Q: The target is a CST complex subunit Stn1 N-terminal domain-containing protein from Peronosporaceae, and the binder is an antibody Fv.

Target sequence: MSAPKRGGSTAKAFAGQIYSALRYSSRSTPTISGVECSRLWVQGVVVATSEERKQCTVDDGTGVLRLELKVFLKNAPPGVDARPQLGDYIMAIGPMQKVKTDAAVSVRTLVAHQVVKLDAKLQREPMWFLEVIEYWTSVVNTPAT

Starting design: VH: QVQLQESGPGLVKPSETLSLTCTVSGFPVFGDAWHWVRQAPGKGLEWLGVIDVDGDTTYNTPFTSRLTISVDTSKNQFSLKLSSVTAADTAVYYCARVVLGYFAHWGQGTLVTVSS VL: EIVLTQSPDFQSVTPKEKVTITCRASQSISGKLHWYQQKPDQSPKLLIKHASTLESGIPSRFSGSGSGTDFTLTINSLEAEDAATYYCQQSKSEPLTFGQGTKLEIK

Co-folded model of the target and the binder:
Amino acid sequence: MSAPKRGGSTAKAFAGQIYSALRYSSRSTPTISGVECSRLWVQGVVVATSEERKQCTVDDGTGVLRLELKVFLKNAPPGVDARPQLGDYIMAIGPMQKVKTDAAVSVRTLVAHQVVKLDAKLQREPMWFLEVIEYWTSVVNTPAT
Amino acid sequence: QVQLQESGPGLVKPSETLSLTCTVSGFPVFGDAWHWVRQAPGKGLEWLGVIDVDGDTTYNTPFTSRLTISVDTSKNQFSLKLSSVTAADTAVYYCARVVLGYFAHWGQGTLVTVSS
Amino acid sequence: EIVLTQSPDFQSVTPKEKVTITCRASQSISGKLHWYQQKPDQSPKLLIKHASTLESGIPSRFSGSGSGTDFTLTINSLEAEDAATYYCQQSKSEPLTFGQGTKLEIK
Repeated sequence: MSAPKRGGSTAKAFAGQIYSALRYSSRSTPTISGVECSRLWVQGVVVATSEERKQCTVDDGTGVLRLELKVFLKNAPPGVDARPQLGDYIMAIGPMQKVKTDAAVSVRTLVAHQVVKLDAKLQREPMWFLEVIEYWTSVVNTPAT
Repeated sequence: QVQLQESGPGLVKPSETLSLTCTVSGFPVFGDAWHWVRQAPGKGLEWLGVIDVDGDTTYNTPFTSRLTISVDTSKNQFSLKLSSVTAADTAVYYCARVVLGYFAHWGQGTLVTVSS
Repeated sequence: EIVLTQSPDFQSVTPKEKVTITCRASQSISGKLHWYQQKPDQSPKLLIKHASTLESGIPSRFSGSGSGTDFTLTINSLEAEDAATYYCQQSKSEPLTFGQGTKLEIK
């Protein structure tokens, strides 16, 4: 028996999968199809931003996911405005955490360590759906070692 | 597309408990914080309180002794109970979701009348 | 608690005119101020978020400005459908609070 590997695994997921996996859980990290997802790869359209654009929400068609961008922005190159804008199609990678807002309310948020603005062409959304489905199909069809 | 719908009795007697439920569609109730707001007839909007993802609640000061907000994750609902009501509690009650500080989603509202 | 005071409480306005509604906060809220329109028997509708950002689908005749304690909602050329009550709301701290409202009528 071996311990599951951590830190090197990034799971592609829909917002709906993430929130469904966290239902009835006091934990921050979702488990999807038996896989503990310490790092998640998500993609979607930015549908809301905070005043300073250090937080945003993305809609991937299955739900709306909150993103905290402060970690990503601290590591951005100087002199570049890396903050996502409304309507951008982005990918983000990071863990889910419970984050306190300015109003002292805790919300479930992906703390993004990486964010990339992707081409806004229509093929990005349907390709992402296929990529996520393919990822979890591969996980389900791979025998445990 | 998050949708919110209030339900509950439209008439409550004085001194009794007002009880409302908000059914959430298109988003898991345990994934966010949820708010109640009310509006007395002809009056402004009044924030009542919030329940967060940890089940911790914050209530507006006038309501701290009378208000309870709770979540039922199995039904994807959250609820409001306001005890010891008077005619001053007659209002339209809204459930709502706040995104990045603003009220992004509102229920359609339900009128609750406190009358003998 | 942060108190928001709107001015005026009520205004009767002529179509095509510019309307200005103000909201003053009892302490600094940076730009954490949002504006809503509410028509009779309807839920509030978000117009402006974070002082000046227009919500998607809201006509460009609406605009917002301000920071700190003084904020303004402007309707540049009033239309008949803009008859409604307008509220400001702050998100700097709990309790979340609304202004008392400004009712606009067309005349």

How does this design sit on the target?

A: The structures and binding outcomes here are all predictions, with no experimental measurements behind them. Numbering is sequential along each chain, and binder residues carry VH or VL.

CDR-H1 lies against target Y19, L22 and R23, while its VH D32 forms a salt bridge with target R66. CDR-H2 runs along the target strand from V105 to R108 and reaches K98. CDR-H3 meets the patch around target A48 and Q55. VL adds contacts at two target loops, around E51 and A103.

Q: VH L100, in CDR-H3, rests against target A48, T49, S50 and Q55. Does L100F disrupt association with the target?

A: No, predicted association is strongly promoted, and this mutant becomes the parent for further mutations. The ring keeps leucine's contacts and extends to target C56 and T57. Elsewhere, VH F27 gains target V64, and VL G31 loses a backbone hydrogen bond to target E51. A broad, flat side chain probably covers these strands more fully.

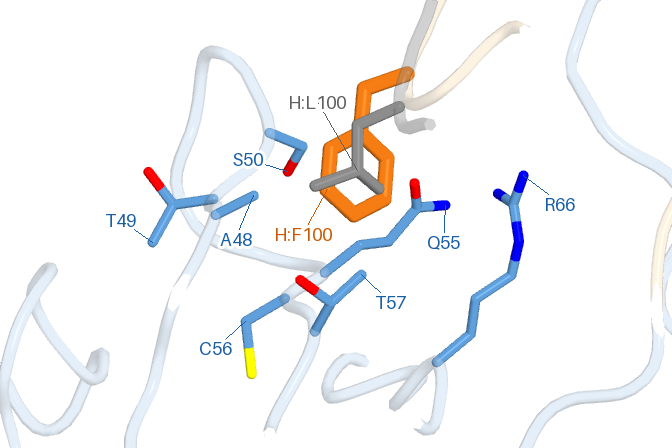
VH L100F beside target A48 to S50 and Q55 to T57, with the old side chain gray, the new one orange and target residues blue. The close-ups each come from a single predicted structure, whose polar contacts are dashed; the text goes by what most predictions agree on, which may be fewer bonds.

Q: VH V50, in CDR-H2, touches target V105. Does V50M hurt or help binding?

A: It hurts predicted binding, so valine stays. Methionine still meets only target V105, so its longer, more flexible chain may be harder to accommodate while adding no new partner.

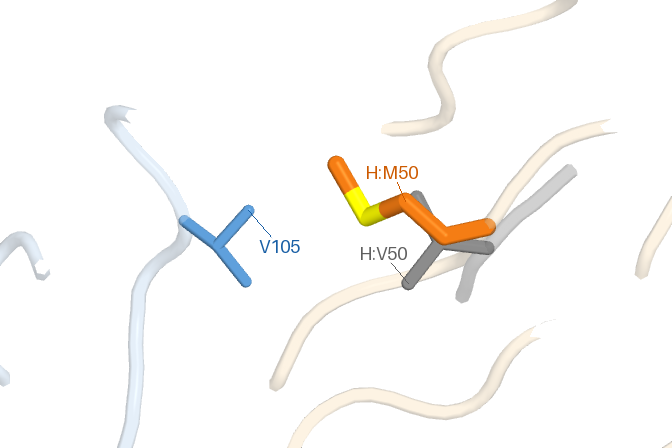
VH V50M next to target V105.

Q: In the parent, VH D52 lies against target V105 and S106 and hydrogen-bonds to the S106 backbone. How does predicted affinity change with D52L?

A: Predicted affinity falls sharply. The mutant has no reliable modelled placement, so its contacts are unknown. Leucine's side chain cannot accept a hydrogen bond, which suggests that aspartate helps hold CDR-H2 against the strand.

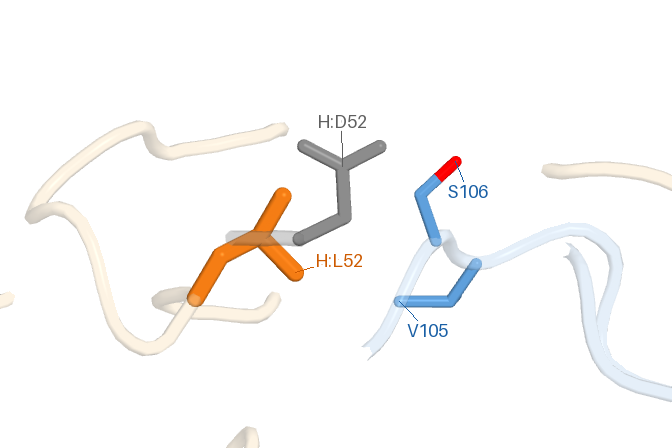
VH D52L with target V105 and S106.

Q: Its neighbour VH V53 contacts target K98, S106 and V107, and bonds backbone to backbone with S106. Does V53E disrupt association?

A: Yes, modelled association is weakened. Glutamate turns to target R108, forming a salt bridge and a hydrogen bond to its backbone. However, valine's contacts disappear, VH D52 lets go of target S106, and VH G31 loses its backbone bond to R108. The new charge pair apparently fails to repay the disturbed fit along the strand.

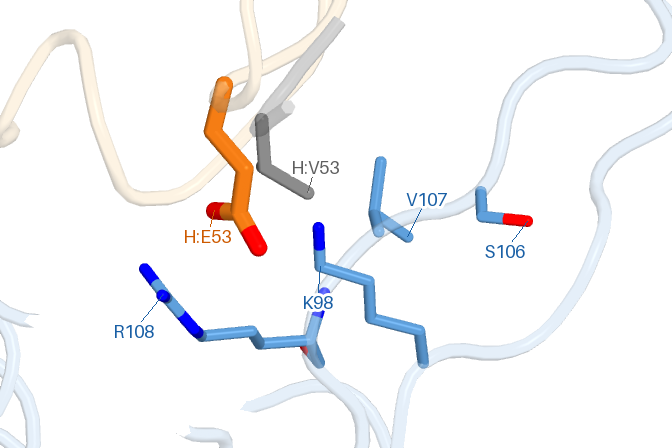
VH V53E among target K98, S106, V107 and R108.

Q: VH F100 covers target A48 to S50 and Q55 to T57. Say whether F100N hurts or helps.

A: It hurts predicted binding badly, and phenylalanine is kept. No dependable bound structure emerges. Asparagine is smaller and more polar than either leucine or phenylalanine, so it plausibly lacks the nonpolar surface this patch needs.

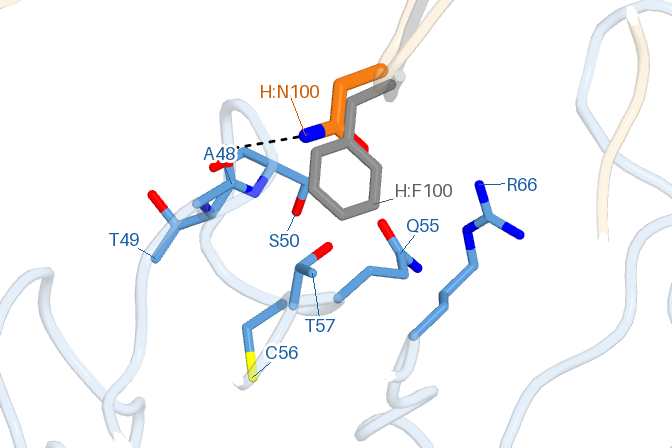
VH F100N by target A48 to S50 and Q55 to T57.

Q: VH F30, in CDR-H1, leans on target Y19, L22 and R23, and its backbone bonds to R108. Describe the change in predicted affinity from F30R.

A: Predicted affinity holds about steady, and the parent stays. Arginine keeps the backbone bond but trades the ring's contacts for target S26, with its positive charge near that of R108. Gains elsewhere, including a salt bridge from VL K32 to target E51, may compensate, or the ring may simply contribute little.

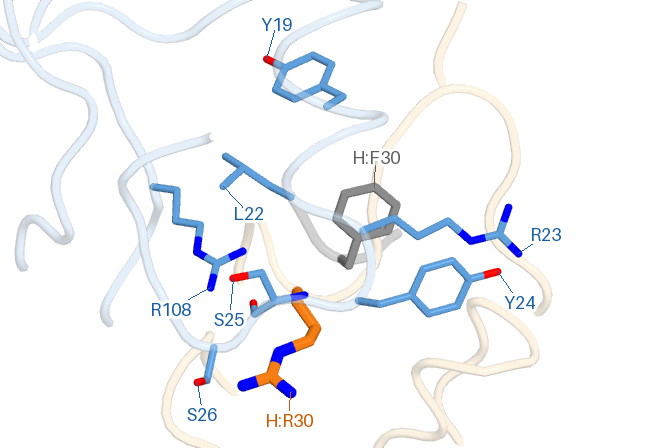
VH F30R near target Y19, L22, R23, S26 and R108.

Q: Back at VH V53, which sits against target K98, S106 and V107, does V53L disrupt association?

A: Yes, predicted association is severely disrupted, and the complex is too uncertain to read contacts from. Both residues are hydrophobic, so shape is the likely issue. Leucine is longer and branches farther from the backbone, which could crowd the close approach to the strand.

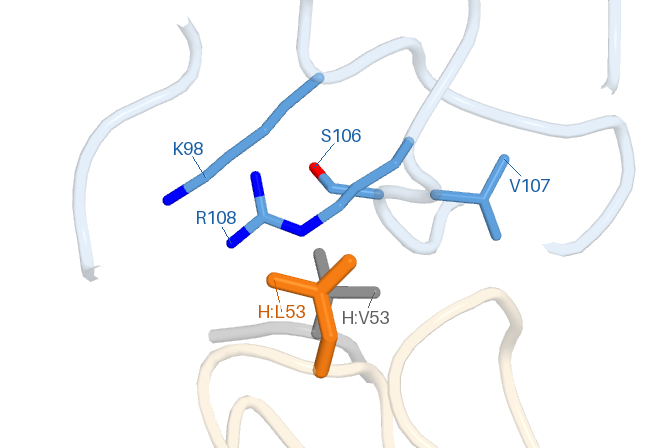
VH V53L with target K98 and S106 to R108.

Q: VH V53S puts a small polar residue against those same target residues. Does it hurt or help?

A: It hurts in the prediction. Serine preserves the backbone pairing with target S106 and adds a hydrogen bond to that backbone, but valine's packing is gone. The extra bond seems a poor exchange for nonpolar contact.

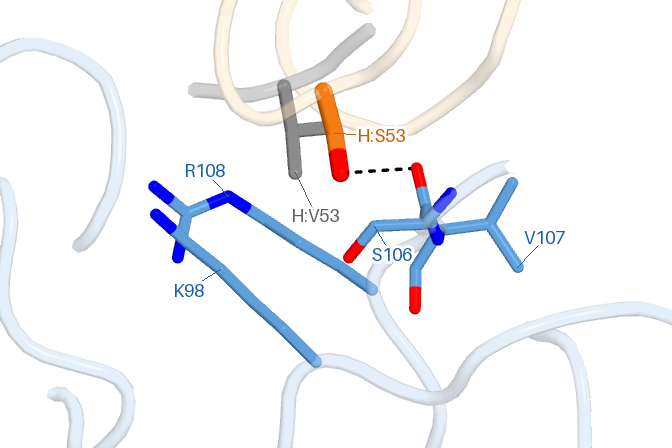
VH V53S alongside target K98 and S106 to R108.

Q: VL E94, in CDR-L3, touches target A103. What happens to predicted affinity with E94D?

A: It stays about level, and the mutation is not kept. The shorter aspartate has no lasting target contact, while VH D32 picks up target V107. Glutamate's contact with the alanine appears to be worth little.

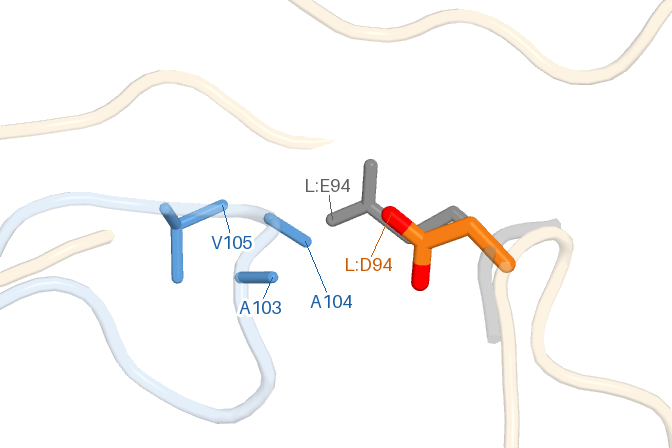
VL E94D near target A103, A104 and V105.

Q: Does VL E94L, replacing that same glutamate beside target A103, disrupt association?

A: No, predicted association is promoted, and this mutant becomes the parent, with VH F100 retained. Leucine also touches target A103, so the gain probably lies in the chemistry of the contact. An alanine methyl group suits a hydrocarbon neighbour better than either acid, whose charge prefers water.

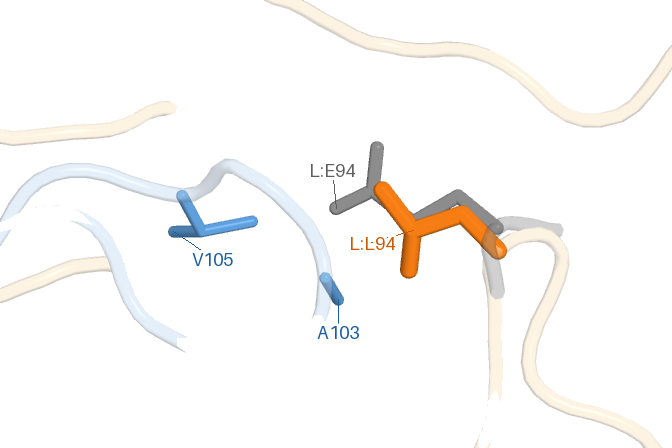
VL E94L beside target A103 and V105.

Q: In this parent, VH V53 contacts target K98 and S106 to R108. Say whether V53T hurts or helps.

A: It hurts computed binding. Threonine keeps the backbone pairing and strand contacts and adds hydrogen bonds to target S106, but loses K98. Since it nearly matches valine in shape, the result suggests that this site prefers a methyl group to a hydroxyl, which is costly to take out of water.

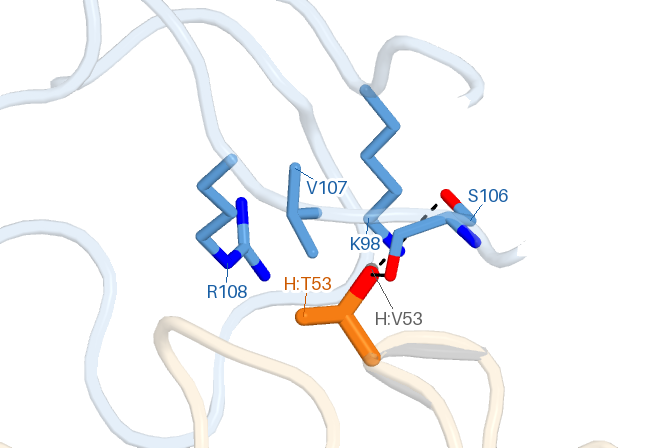
VH V53T against target K98, S106, V107 and R108.

Q: VH F30 still rests on target Y19, L22 and R23. How does predicted affinity respond to F30M?

A: Predicted affinity is essentially unchanged, and the parent stands. Methionine gives up that packing and makes a backbone hydrogen bond to target R108, while VH F27 loses target V64. As with arginine, the ring looks dispensable at this position.

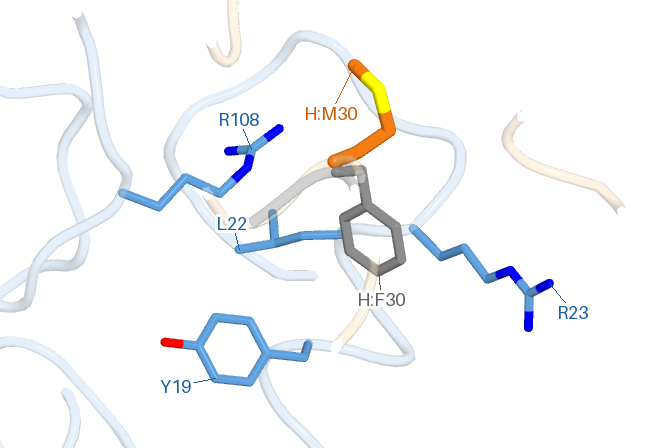
VH F30M with target Y19, L22, R23 and R108.

Q: VH D32 pairs its charge with target R66. Does D32L disrupt association?

A: Yes, modelled association is greatly weakened. The salt bridge is lost, and leucine only grazes target Y19 and V64. Hydrogen bonds from VH G31 to target R108, and from VH D52 and VH V53 to target S106, also vanish. Despite some new contacts elsewhere, this suggests the charge pair helps position both loops.

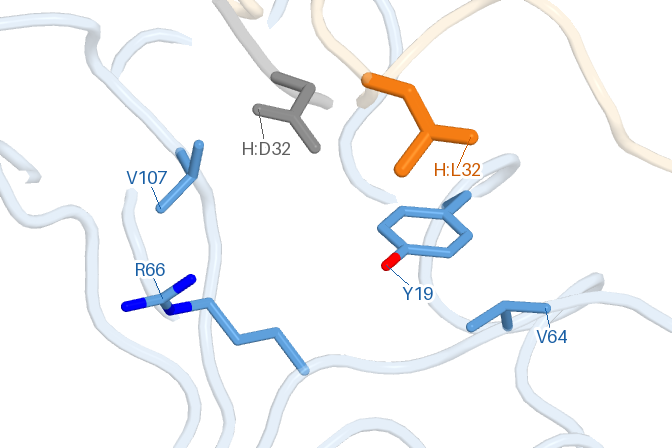
VH D32L among target Y19, V64, R66 and V107.

Q: VL G31, in CDR-L1, just brushes target E51. Does G31E hurt or help?

A: Neither, by prediction, so glycine stays. The glutamate makes no persistent target contact. It may point into solvent, avoiding repulsion from target E51.

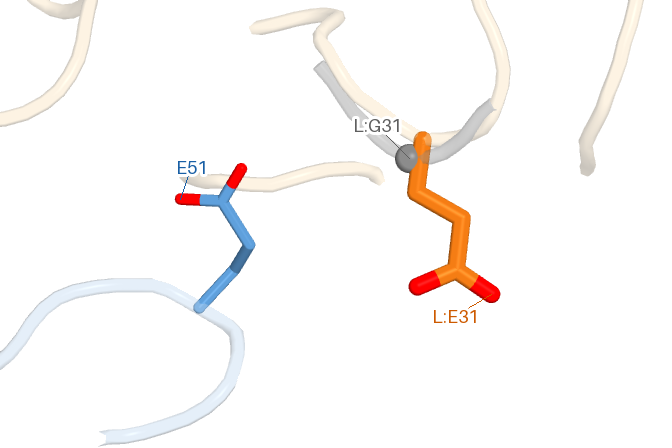
VL G31E near target E51.

Q: VH V98, in CDR-H3, hydrogen-bonds through its backbone to target R66. Describe the change in predicted affinity from V98Y.

A: Predicted affinity falls. Tyrosine keeps that bond and reaches target A103, and VH A33 gains target V105, so the contacts do not explain the decline. The bulky ring might strain the loop.

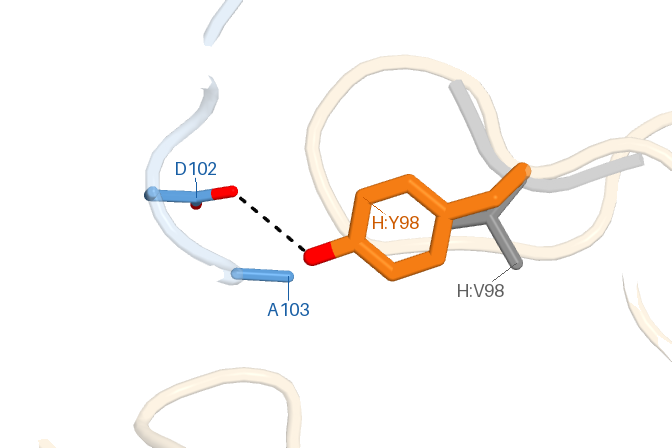
VH V98Y by target D102 and A103.

Q: VH V53 pairs with target S106, and VH F100 covers the patch from target A48 to T57. Do V53H and F100W together disrupt association?

A: Yes, predicted association suffers heavily, and neither is kept. Histidine touches target K98, V107 and R108 but loses the S106 backbone bond, and the bonds from VH G31 and VH D52 to that strand go too. Tryptophan hydrogen-bonds to target Q55 and keeps most of the patch, though not T57. The other VH V53 mutants cast suspicion on histidine, but the two effects cannot be separated.

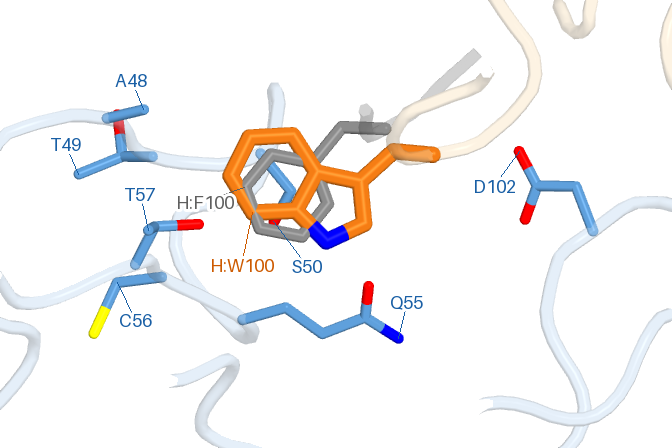
VH F100W with target A48 to S50, Q55 to T57 and D102.

Q: VH F30 lies on target Y19, L22 and R23, while VH G31 bonds backbone to backbone with target R108. Do F30D and G31F together hurt or help?

A: They help predicted binding, and both are carried forward. VH D30 forms a salt bridge with target R23 and hydrogen-bonds to the Y24 backbone, while its own backbone bonds to R108. VH F31 keeps glycine's backbone bond and settles against target I18, Y19, L22 and R108. Nearby contacts shift too, with framework VH N76 bonding to target R23 and VH V53 losing R108.

The pair plausibly divides the work, placing a ring on the target helix and an acid by the arginine. Neither mutation appears alone, so the credit belongs to the combination.

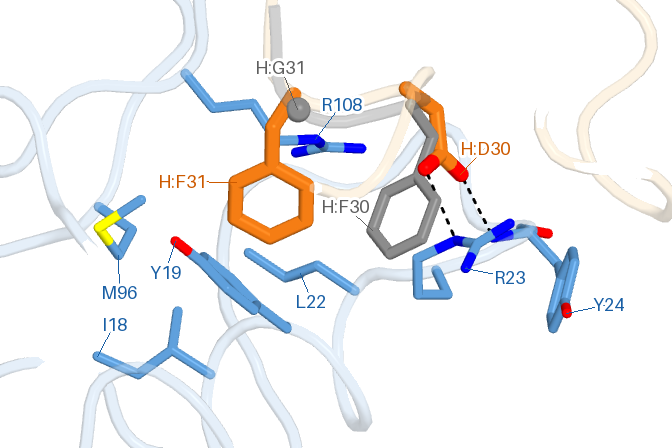
VH F30D and G31F amid target I18, Y19, L22, R23, Y24 and R108.

Q: Which design ranks highest overall?

A: The one combining VH F30D, G31F and L100F with VL E94L. Its predicted binding is far better than the starting design's, and its interface is modelled with confidence.

Final design: VH: QVQLQESGPGLVKPSETLSLTCTVSGFPVDFDAWHWVRQAPGKGLEWLGVIDVDGDTTYNTPFTSRLTISVDTSKNQFSLKLSSVTAADTAVYYCARVVFGYFAHWGQGTLVTVSS VL: EIVLTQSPDFQSVTPKEKVTITCRASQSISGKLHWYQQKPDQSPKLLIKHASTLESGIPSRFSGSGSGTDFTLTINSLEAEDAATYYCQQSKSLPLTFGQGTKLEIK

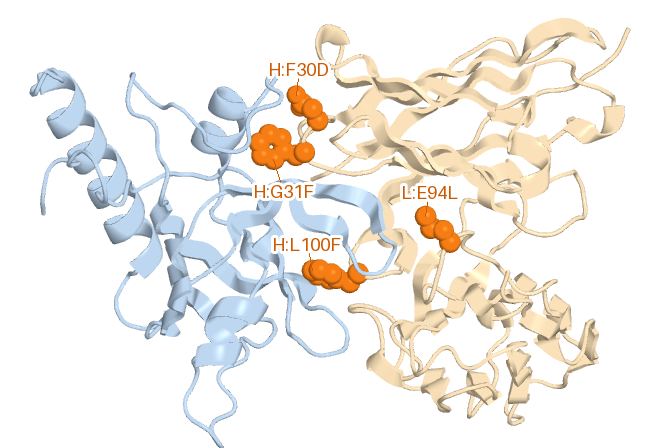
The whole final complex, with the target pale blue, the binder pale orange and side chains that differ from the start as orange spheres.

Q: What does this target want from a binder?

A: The predictions favor phenylalanine at VH 100, spread across the target strands around A48 and T57, and aspartate at VH 32 opposite target R66. Along the target strand at S106, they favor aspartate at VH 52 and compact, nonpolar valine at VH 53, with the hydrogen bonds to the target backbone intact. They also favor VH D30 and VH F31 together beside target R23 and the helix, and leucine at VL 94 against target A103.

They disfavor replacing VH D32 or VH D52 with leucine, putting a small polar residue such as asparagine at VH 100, making VH 53 larger or more polar, and adding bulk at VH 50 or VH 98. An extra hydrogen bond or salt bridge is not expected to pay when it costs the close fit along the strand.